A phenylalanine on a short strand stood out at this largely helical site: in the starting model, its ring met both antibody chains while its backbone paired with a heavy-chain loop. The target was a four helix bundle protein from a Candidatus Bathyarchaeota archaeon, and the binder was an antibody Fv. All structures were modelled, and every verdict on binding was predicted from them rather than measured.

Target sequence: MKESEILIKAFKLEAQRKPYERIFIGFKTYTYKEFASLLDNHQKLDKETKKLIQSFLNQALKMFRENEEFRNRMKMLAGVK

Starting Fv: VH: QVQLVQSGAEVKKPGSSVKVSCKASGGSISVDTYSWVRQAPGQGLEWMGWIDPDLDTTNYAQKFQGRVIITADESSNTAYMELNSLKSEDTAVYYCAKRNANIYDDRPFNFLPVLDIWGQGTMVTVSS VL: DIVLTQTPLSLPVSLGDQASISCRSSQSLVDGDGILFFHWYLQKPGQSPKLLIYKVSNRASGVPDRFSGSGSGTDFTLKISRVEAEDLGVYFCSQSDLSPRLTFGAGTKLELK

The predicted pose of the binder on its target:
């Protein structure tokens, strides 16, 4: 499973557990539930929404690669060995 | 651990401009937000604005709108703050600061915009 | 912008005293889901500010448990159960809510009597 797929799966599972917790992307904030809905929407997303999703992935991938504790937690949440 | 090292002290005349640099080491400047905060002698902290280099967007405090320009150069791993039309009341220590992306023990995707990492500060003196 | 009003501006103490610092927000920092984006910073003499407490009550790394934060709505409090010399300096409250701008309180100087 690719790193980005692990992170998206882990985030979606966390969003089910804590739907009203917040994520900050740039100068915007979303509930986990709202952002999981953006990630699930395969409809035609506007340019700004695509940038927000890419910014999420860039931040999460940096943490995944640089922080062993975060990486192990994301793997556990996603059900990866 | 990321460290922020700022450029040296400056003495400026009223009406001129100053550009302070903030170089990140031990990590990339991209995917983080960077704030500039100033402190006049004996005074409190005043947030000036921030940049998200990944989104290439800025947000400035109303007081500084039109006078401040915050930029980032990913190739040199450096953020900059330029303040134009300097006045004596702009005499202050100028700090760059960023969030620490590692606040995650129970909120792994919060990306909380706290200012956990600060530069050493740059004294800018504006006098005639 | 959200205005944060700190009281007192100066707090003289003896070592070992309990200290309490208040910060009031001009707007509620609680949204419909109850999340608070309110923080405390400490600036020791001659140093850059450092994060002390984030999200109202969470101690930053290395912050001793004699520091506690509390509050909700518009009213927030920082308490030090037993002041030590290393705790002297200026305490700033701060907010990072949904408005696109951060703000700070004016600061509270914790100093020896």
């Amino acid at each position: 499973m690719k790193e980005s797929e692990i992170l998206i799966k882990a985030f979606k599972l966390e969003a089910q557990r804590k739907p009203y917790e917040r994520i900050f992307i740039g100068f915007k904030t979303y509930t986990y539930k709202e952002f999981a809905s953006l990630l699930d929407n395969h409809q035609k997303l506007d340019k700004e929404t695509k940038k927000l999703i890419q910014s999420f992935l860039n931040q999460a991938l940096k943490m995944f690669r640089e922080n062993e504790e975060f990486r192990n937690r994301m793997k556990m949440l996603a059900g990866v060995k | 651990q990321v460290q922020l090292v700022q450029s040296g002290a400056e003495v400026k005349k009223p009406g001129s401009s100053v550009k302070v640099s903030c170089k990140a080491s031990g990590g990339s400047i991209s995917v983080d937000t960077y704030s500039w905060v100033r402190q006049a002698p004996g005074q409190g902290l005043e947030w000036m604005g921030w940049i998200d280099p990944d989104l290439d967007t800025t947000n400035y405090a109303q007081k500084f709108q039109g006078r401040v320009i915050i930029t980032a150069d990913e190739s040199s791993n450096t953020a900059y703050m330029e303040l134009n039309s300097l006045k004596s009341e702009d005499t202050a220590v100028y700090y760059c600061a960023k969030r620490n992306a590692n606040i995650y023990d129970d909120r792994p995707f919060n990306f909380l915009p706290v200012l956990d990492i600060w530069g050493q500060g740059t004294m800018v003196t504006v006098s005639s | 912008d959200i205005v944060l009003t700190q009281t007192p501006l100066s707090l003289p103490v003896s070592l070992g005293d309990q200290a309490s610092i208040s910060c009031r927000s001009s707007q509620s920092l609680v949204d419909g889901d109850g999340i608070l984006f309110f923080h405390w910073y400490l600036q020791k003499p001659g140093q850059s500010p450092k994060l002390l407490i984030y999200k109202v009550s969470n101690r930053a790394s290395g912050v001793p448990d004699r520091f506690s934060g509390s509050g909700s709505g518009t009213d927030f409090t920082l308490k030090i159960s037993r002041v030590e010399a290393e705790d002297l300096g200026v305490y700033f409250c701060s907010q990072s809510d949904l408005s696109p701008r951060l703000t700070f309180g004016a600061g509270t100087k914790l100093e020896l009597k």

Binder residues carry the prefix H: (heavy) or L: (light), target residues carry none, and numbering is sequential along each chain. Each mutant was made from and compared with the reference, the best design so far.

H:Phe109 to Tyr with L:Asp33 to Val was called worse for predicted binding. In CDR-H3, H:Phe109 had occupied a hydrophobic pocket lined by Ala10, Phe11, Tyr32, Phe56 and Met74. Tyrosine hydrogen-bonded to the Leu7 backbone and reached Phe70 but left Ala10 and Tyr32, so its hydroxyl may have displaced the ring. In CDR-L1, valine touched Tyr20 as aspartate had. Neither change could be blamed alone.

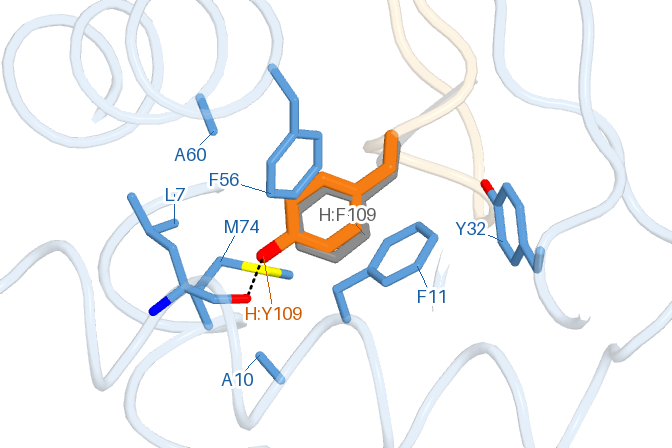
H:Phe109 to Tyr near Leu7, Phe11 and Phe56, with the old side chain gray, the new one orange and target residues blue. In every panel, a dashed line is a polar contact in that particular model; the text follows the consensus of the predictions, so the two can differ.

Changing H:Thr57 to Ala and H:Phe111 to Val seemed to hurt modelled binding. The CDR-H3 phenylalanine had spanned Ile23, Ile25, Phe56, Gln59, Ala60 and Met63, whereas valine only grazed Gln59. Alanine in CDR-H2 settled more closely against Phe27, so the emptied cleft between strand and helix was the likelier cause.

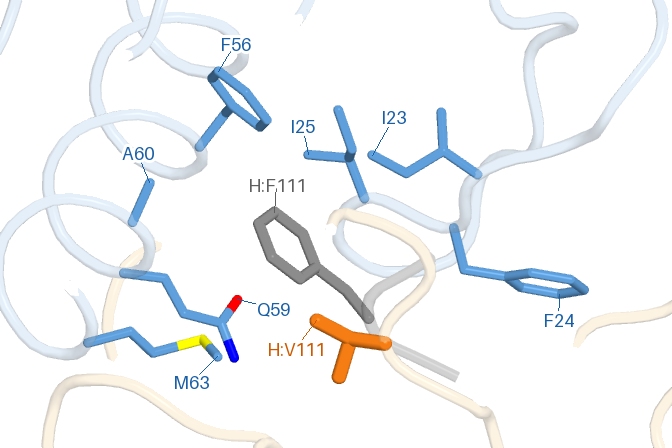
H:Phe111 to Val among Ile23, Ile25, Phe56 and Gln59.

Put simply, H:Leu55 to Gln with H:Pro113 to Tyr was predicted to make the binder stick far less tightly. The CDR-H2 leucine had rested on Lys51 and Ser55, and the CDR-H3 proline on Phe24. The mutant could not be placed reliably, leaving no new contacts to interpret. Losing either a nonpolar surface or proline's restraint on the loop could have contributed.

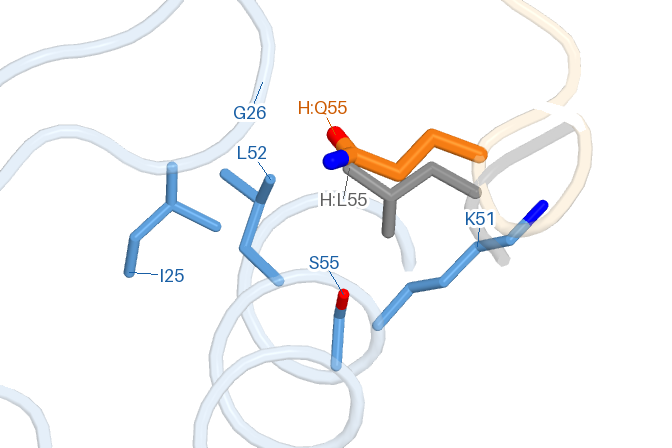
H:Leu55 to Gln beside Lys51, Leu52 and Ser55.

Against the reference, H:Phe109 to Trp, H:Leu112 to Gln and L:Asp33 to Asn together likely lost on computed binding. Tryptophan kept the pocket contacts and added Leu7, glutamine brought its CDR-H3 position onto Phe24, and asparagine added a Tyr20 backbone hydrogen bond and contact with Glu21. However, H:Asp106 and H:Arg107 parted from Lys18, suggesting that the loop had shifted, perhaps to accommodate the larger ring.

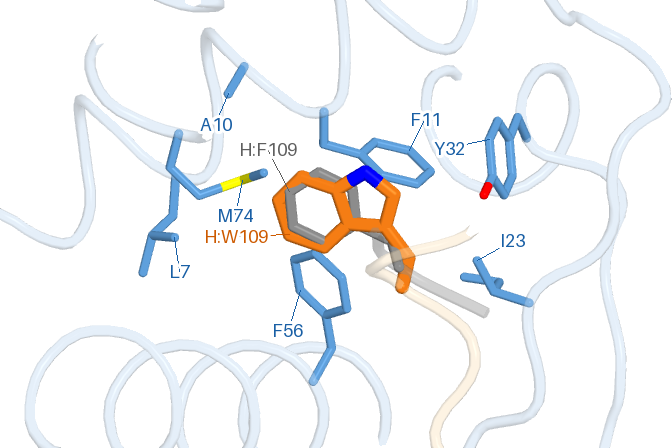
H:Phe109 to Trp among Leu7, Phe11, Tyr32 and Met74.

H:Thr33 to Leu was examined next, and predicted binding was enhanced by it. This CDR-H1 threonine had made no lasting contact, while leucine lightly brushed Phe24 and Phe27. Elsewhere, H:Ala101 met Lys62 and L:Pro100 met Phe24, although packing on Lys18 and Ala10 was lost. A longer nonpolar side chain plausibly suited the aromatic patch, but so light a touch suggested a partly indirect benefit. This mutant became the reference.

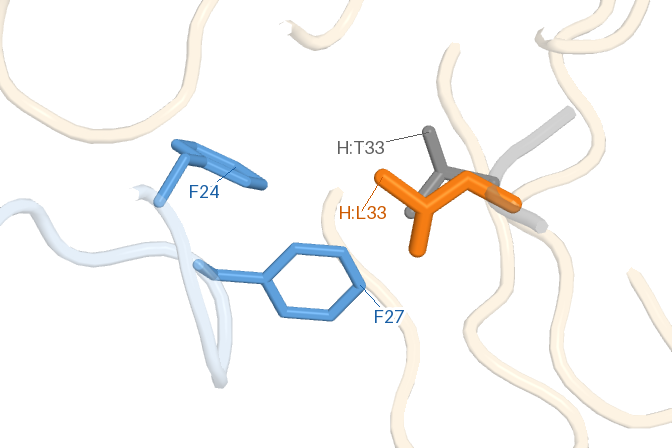
H:Thr33 to Leu beside Phe24 and Phe27.

H:Asn59 to Pro, H:Asp105 to Tyr and L:Ile35 to Asn together probably made no difference to modelled binding. Proline kept the CDR-H2 contact with Phe27, and tyrosine in CDR-H3 only skimmed Glu69, Phe70 and Arg73, much as aspartate had skimmed Arg73. In CDR-L1, asparagine replaced packing on Glu21 with hydrogen bonds to Glu21 and Arg22. Small gains and losses may have cancelled, and the reference was retained.

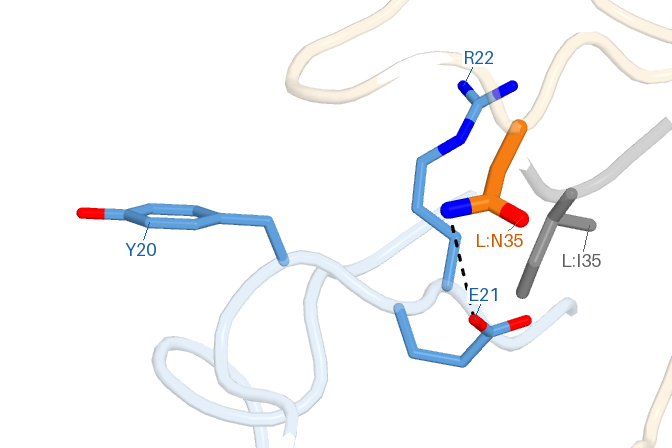
L:Ile35 to Asn beside Tyr20, Glu21 and Arg22.

For L:Ile35 to Leu alone, the call was worse predicted binding. Isoleucine had leaned on Glu21, but leucine found no consistent partner. Because the two are alike in size and hydrophobicity, the position of the branch probably determined whether the side chain lay against the target.

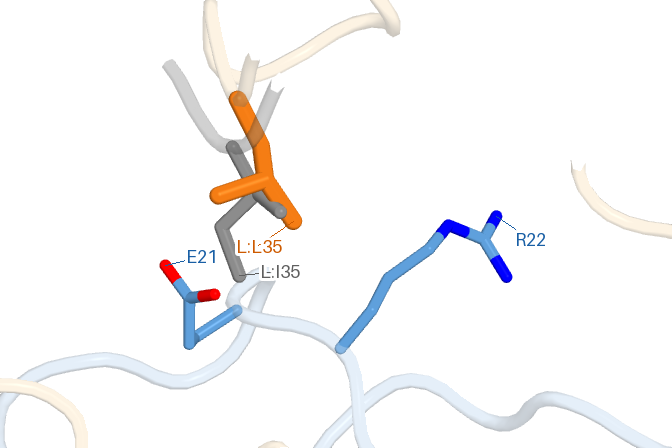
L:Ile35 to Leu beside Glu21 and Arg22.

The changes H:Asn59 to Tyr, H:Asn102 to Thr and H:Phe109 to Trp seemed to hurt computed binding severely. Tyrosine stayed on Phe27, while threonine in CDR-H3 gave up faint contact with Glu66 and Asn67. Tryptophan reached Leu7 and Ala10 but lost Glu14 and the bond from its own backbone to Tyr32. H:Val31 and H:Ala101 also left Lys62. An overfilled pocket was again plausible, although tryptophan was not tested alone.

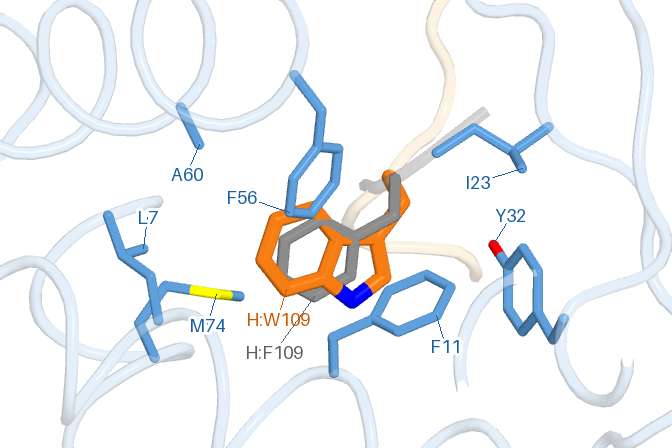
H:Phe109 to Trp among Leu7, Tyr32, Phe56 and Ala60.

Put simply, H:Thr57 to Phe was expected to make the binder hold far less tightly. Both side chains lay against Phe27, yet distant contacts disappeared: H:Ala101 with Lys62, H:Phe109 with Glu14, and the salt bridge from L:Asp31 to Arg22. The local contacts did not explain the loss, but the bulky ring may have tilted the whole Fv.

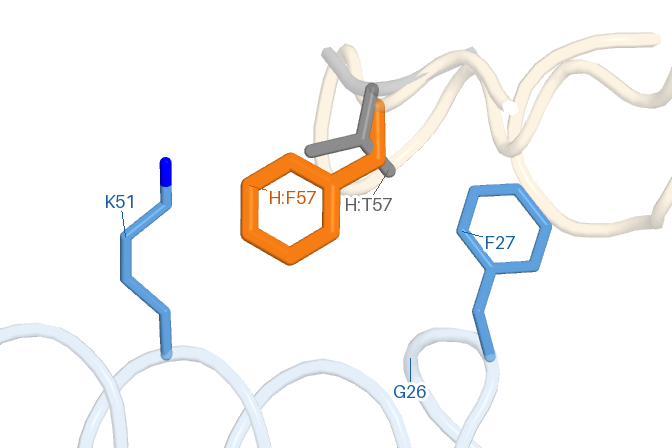
H:Thr57 to Phe near Gly26, Phe27 and Lys51.

Against the reference, H:Val31 to Leu with H:Phe109 to Tyr likely lost heavily on predicted binding. In CDR-H1, leucine scarcely reached Gln59 and Lys62, where valine had packed. Tyrosine again bonded to the Leu7 backbone and lost Tyr32, this time along with Glu14, and neighbouring H:Asn110 lost its bond to the Arg22 backbone. In neither tyrosine mutant did the added hydrogen bond appear to compensate for the disturbance.

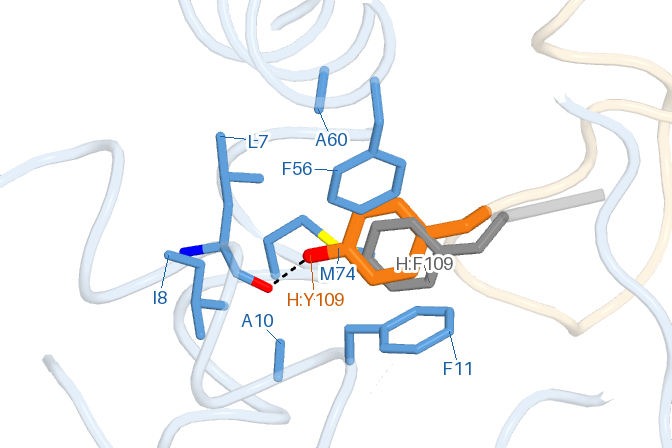
H:Phe109 to Tyr among Leu7, Phe11, Ala60 and Met74.

H:Asn59 to Pro, H:Ala101 to Asn and H:Arg107 to Ser were examined together, and modelled binding was enhanced. Proline remained on Phe27. In CDR-H3, asparagine exchanged alanine's contact with Lys62 for a hydrogen bond to Gln59 and packing on Met63. Serine gave up arginine's salt bridge to Glu21, but bonded to Tyr32 and removed a positive charge from beside Lys18. Relieved repulsion and new hydrogen bonds could both have helped, though their shares were unresolved. All three changes were carried forward.

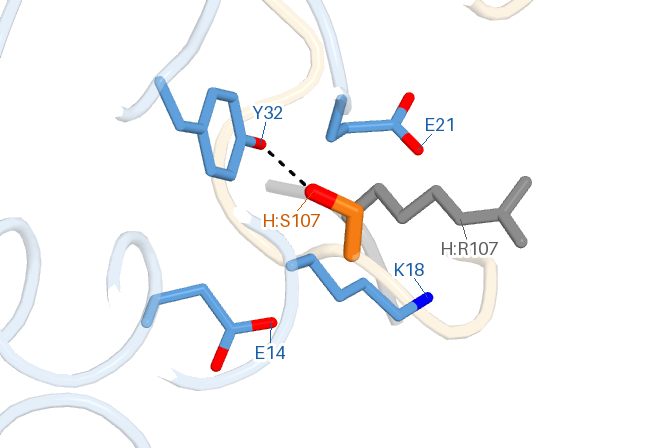
H:Arg107 to Ser among Glu14, Lys18, Glu21 and Tyr32.

H:Phe111 to Glu with L:Ser96 to Arg probably impaired binding greatly, according to the prediction. No dependable arrangement of the complex emerged. Phenylalanine had filled the largely nonpolar cleft by Ile23, Ile25 and Phe56, where a carboxylate would presumably be costly to bury. The CDR-L3 serine had made no stable target contact, although arginine there could have disturbed nearby loops.

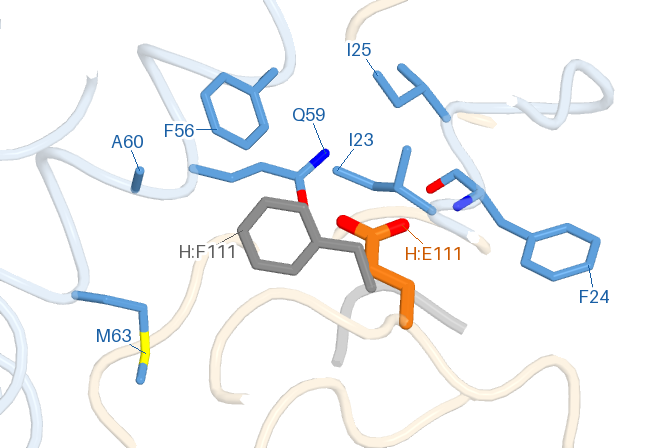
H:Phe111 to Glu among Ile23, Ile25, Phe56 and Met63.

H:Tyr104 to Gln, H:Pro113 to Gln and L:Ile35 to Leu were jointly called far worse for predicted binding. The positions kept their respective partners, Phe70, Phe24 and Glu21, and H:Gln104 in CDR-H3 added Glu69. Elsewhere, H:Trp50 left Phe24 and H:Asp52 lost its bond to Gln59. These contacts poorly explained so large a drop, though the leucine had already fared badly alone and replacing proline may have loosened the loop.

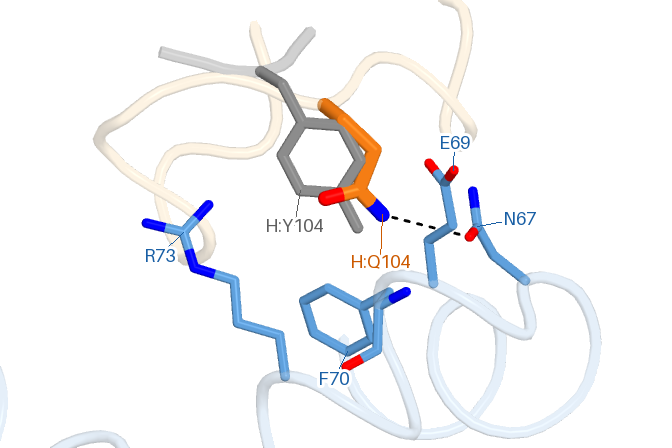
H:Tyr104 to Gln near Glu69, Phe70 and Arg73.

Changing H:Asp52 to Lys and L:Ile35 to Asn seemed to help computed binding. Lysine in CDR-H2 kept the Phe27 contact and Ser55 hydrogen bond but lost the bond to Gln59, so the charge reversal had no evident local advantage. Asparagine stayed against Glu21, and both its backbone and that of L:Val30 gained hydrogen bonds to Arg22. A better seated CDR-L1 was one possible explanation, but the same asparagine had appeared in a neutral mutant, and neither change was isolated. Both entered the reference.

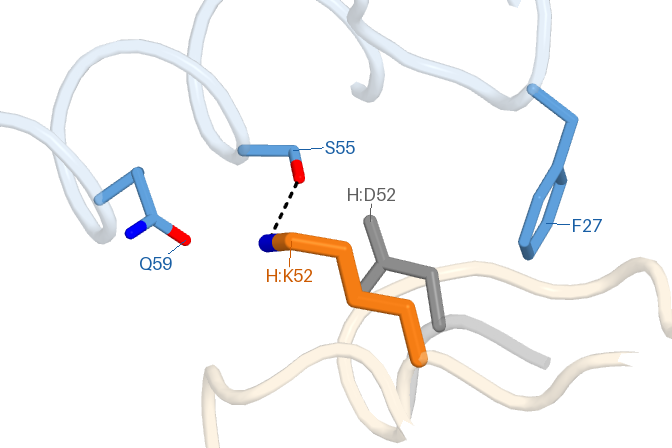
H:Asp52 to Lys beside Phe27, Ser55 and Gln59.

Put simply, H:Asp56 to Tyr, H:Phe111 to Ile and H:Pro113 to Thr were predicted to loosen the binder's hold greatly. Tyrosine in CDR-H2 still touched Lys51 but forfeited the salt bridge. Isoleucine retained only Gln59 from the cleft, and threonine fell away from Phe24. As with valine earlier, an aliphatic side chain seemed unable to replace the reach of the H:Phe111 ring, although all three losses could have mattered.

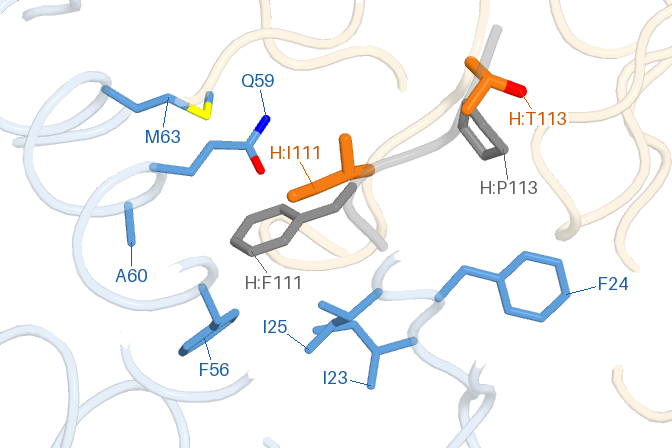
H:Phe111 to Ile and H:Pro113 to Thr near Phe24, Ile25, Phe56 and Gln59.

The best design combined H:Thr33 to Leu, H:Asp52 to Lys, H:Asn59 to Pro, H:Ala101 to Asn, H:Arg107 to Ser and L:Ile35 to Asn. Its interface was modelled confidently, and its predicted binding was far better than that of the starting Fv.

Final Fv: VH: QVQLVQSGAEVKKPGSSVKVSCKASGGSISVDLYSWVRQAPGQGLEWMGWIKPDLDTTPYAQKFQGRVIITADESSNTAYMELNSLKSEDTAVYYCAKRNNNIYDDSPFNFLPVLDIWGQGTMVTVSS VL: DIVLTQTPLSLPVSLGDQASISCRSSQSLVDGDGNLFFHWYLQKPGQSPKLLIYKVSNRASGVPDRFSGSGSGTDFTLKISRVEAEDLGVYFCSQSDLSPRLTFGAGTKLELK

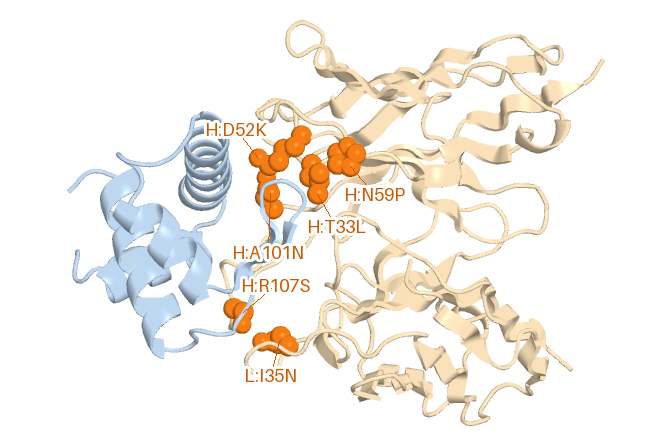
The final complex, with the target pale blue, the binder pale orange and side chains differing from the start as orange spheres.

Overall, the predictions favored an interface carried by two CDR-H3 phenylalanines: H:Phe109 in the pocket by Phe11, Tyr32 and Met74, and H:Phe111 in the cleft by Ile23, Ile25 and Phe56. Between them, H:Asn110 hydrogen-bonded along the target strand. Nonpolar surfaces from H:Leu33, H:Trp50, H:Leu55, H:Pro59 and H:Pro113 covered the patch formed by Phe24 and Phe27. Around this core, the favored design placed small polar residues at H:101, H:107 and L:35, facing Gln59, Glu21 and Arg22, and aspartates at H:32, H:56 and L:97, opposite Lys62, Lys51 and Arg22.

Single changes argued against a bulky ring at H:57 and leucine at L:35. With less certainty, because the changes came in combinations, the predictions also favored avoiding tyrosine or tryptophan at H:109, smaller or charged side chains at H:111, and replacement of the proline at H:113.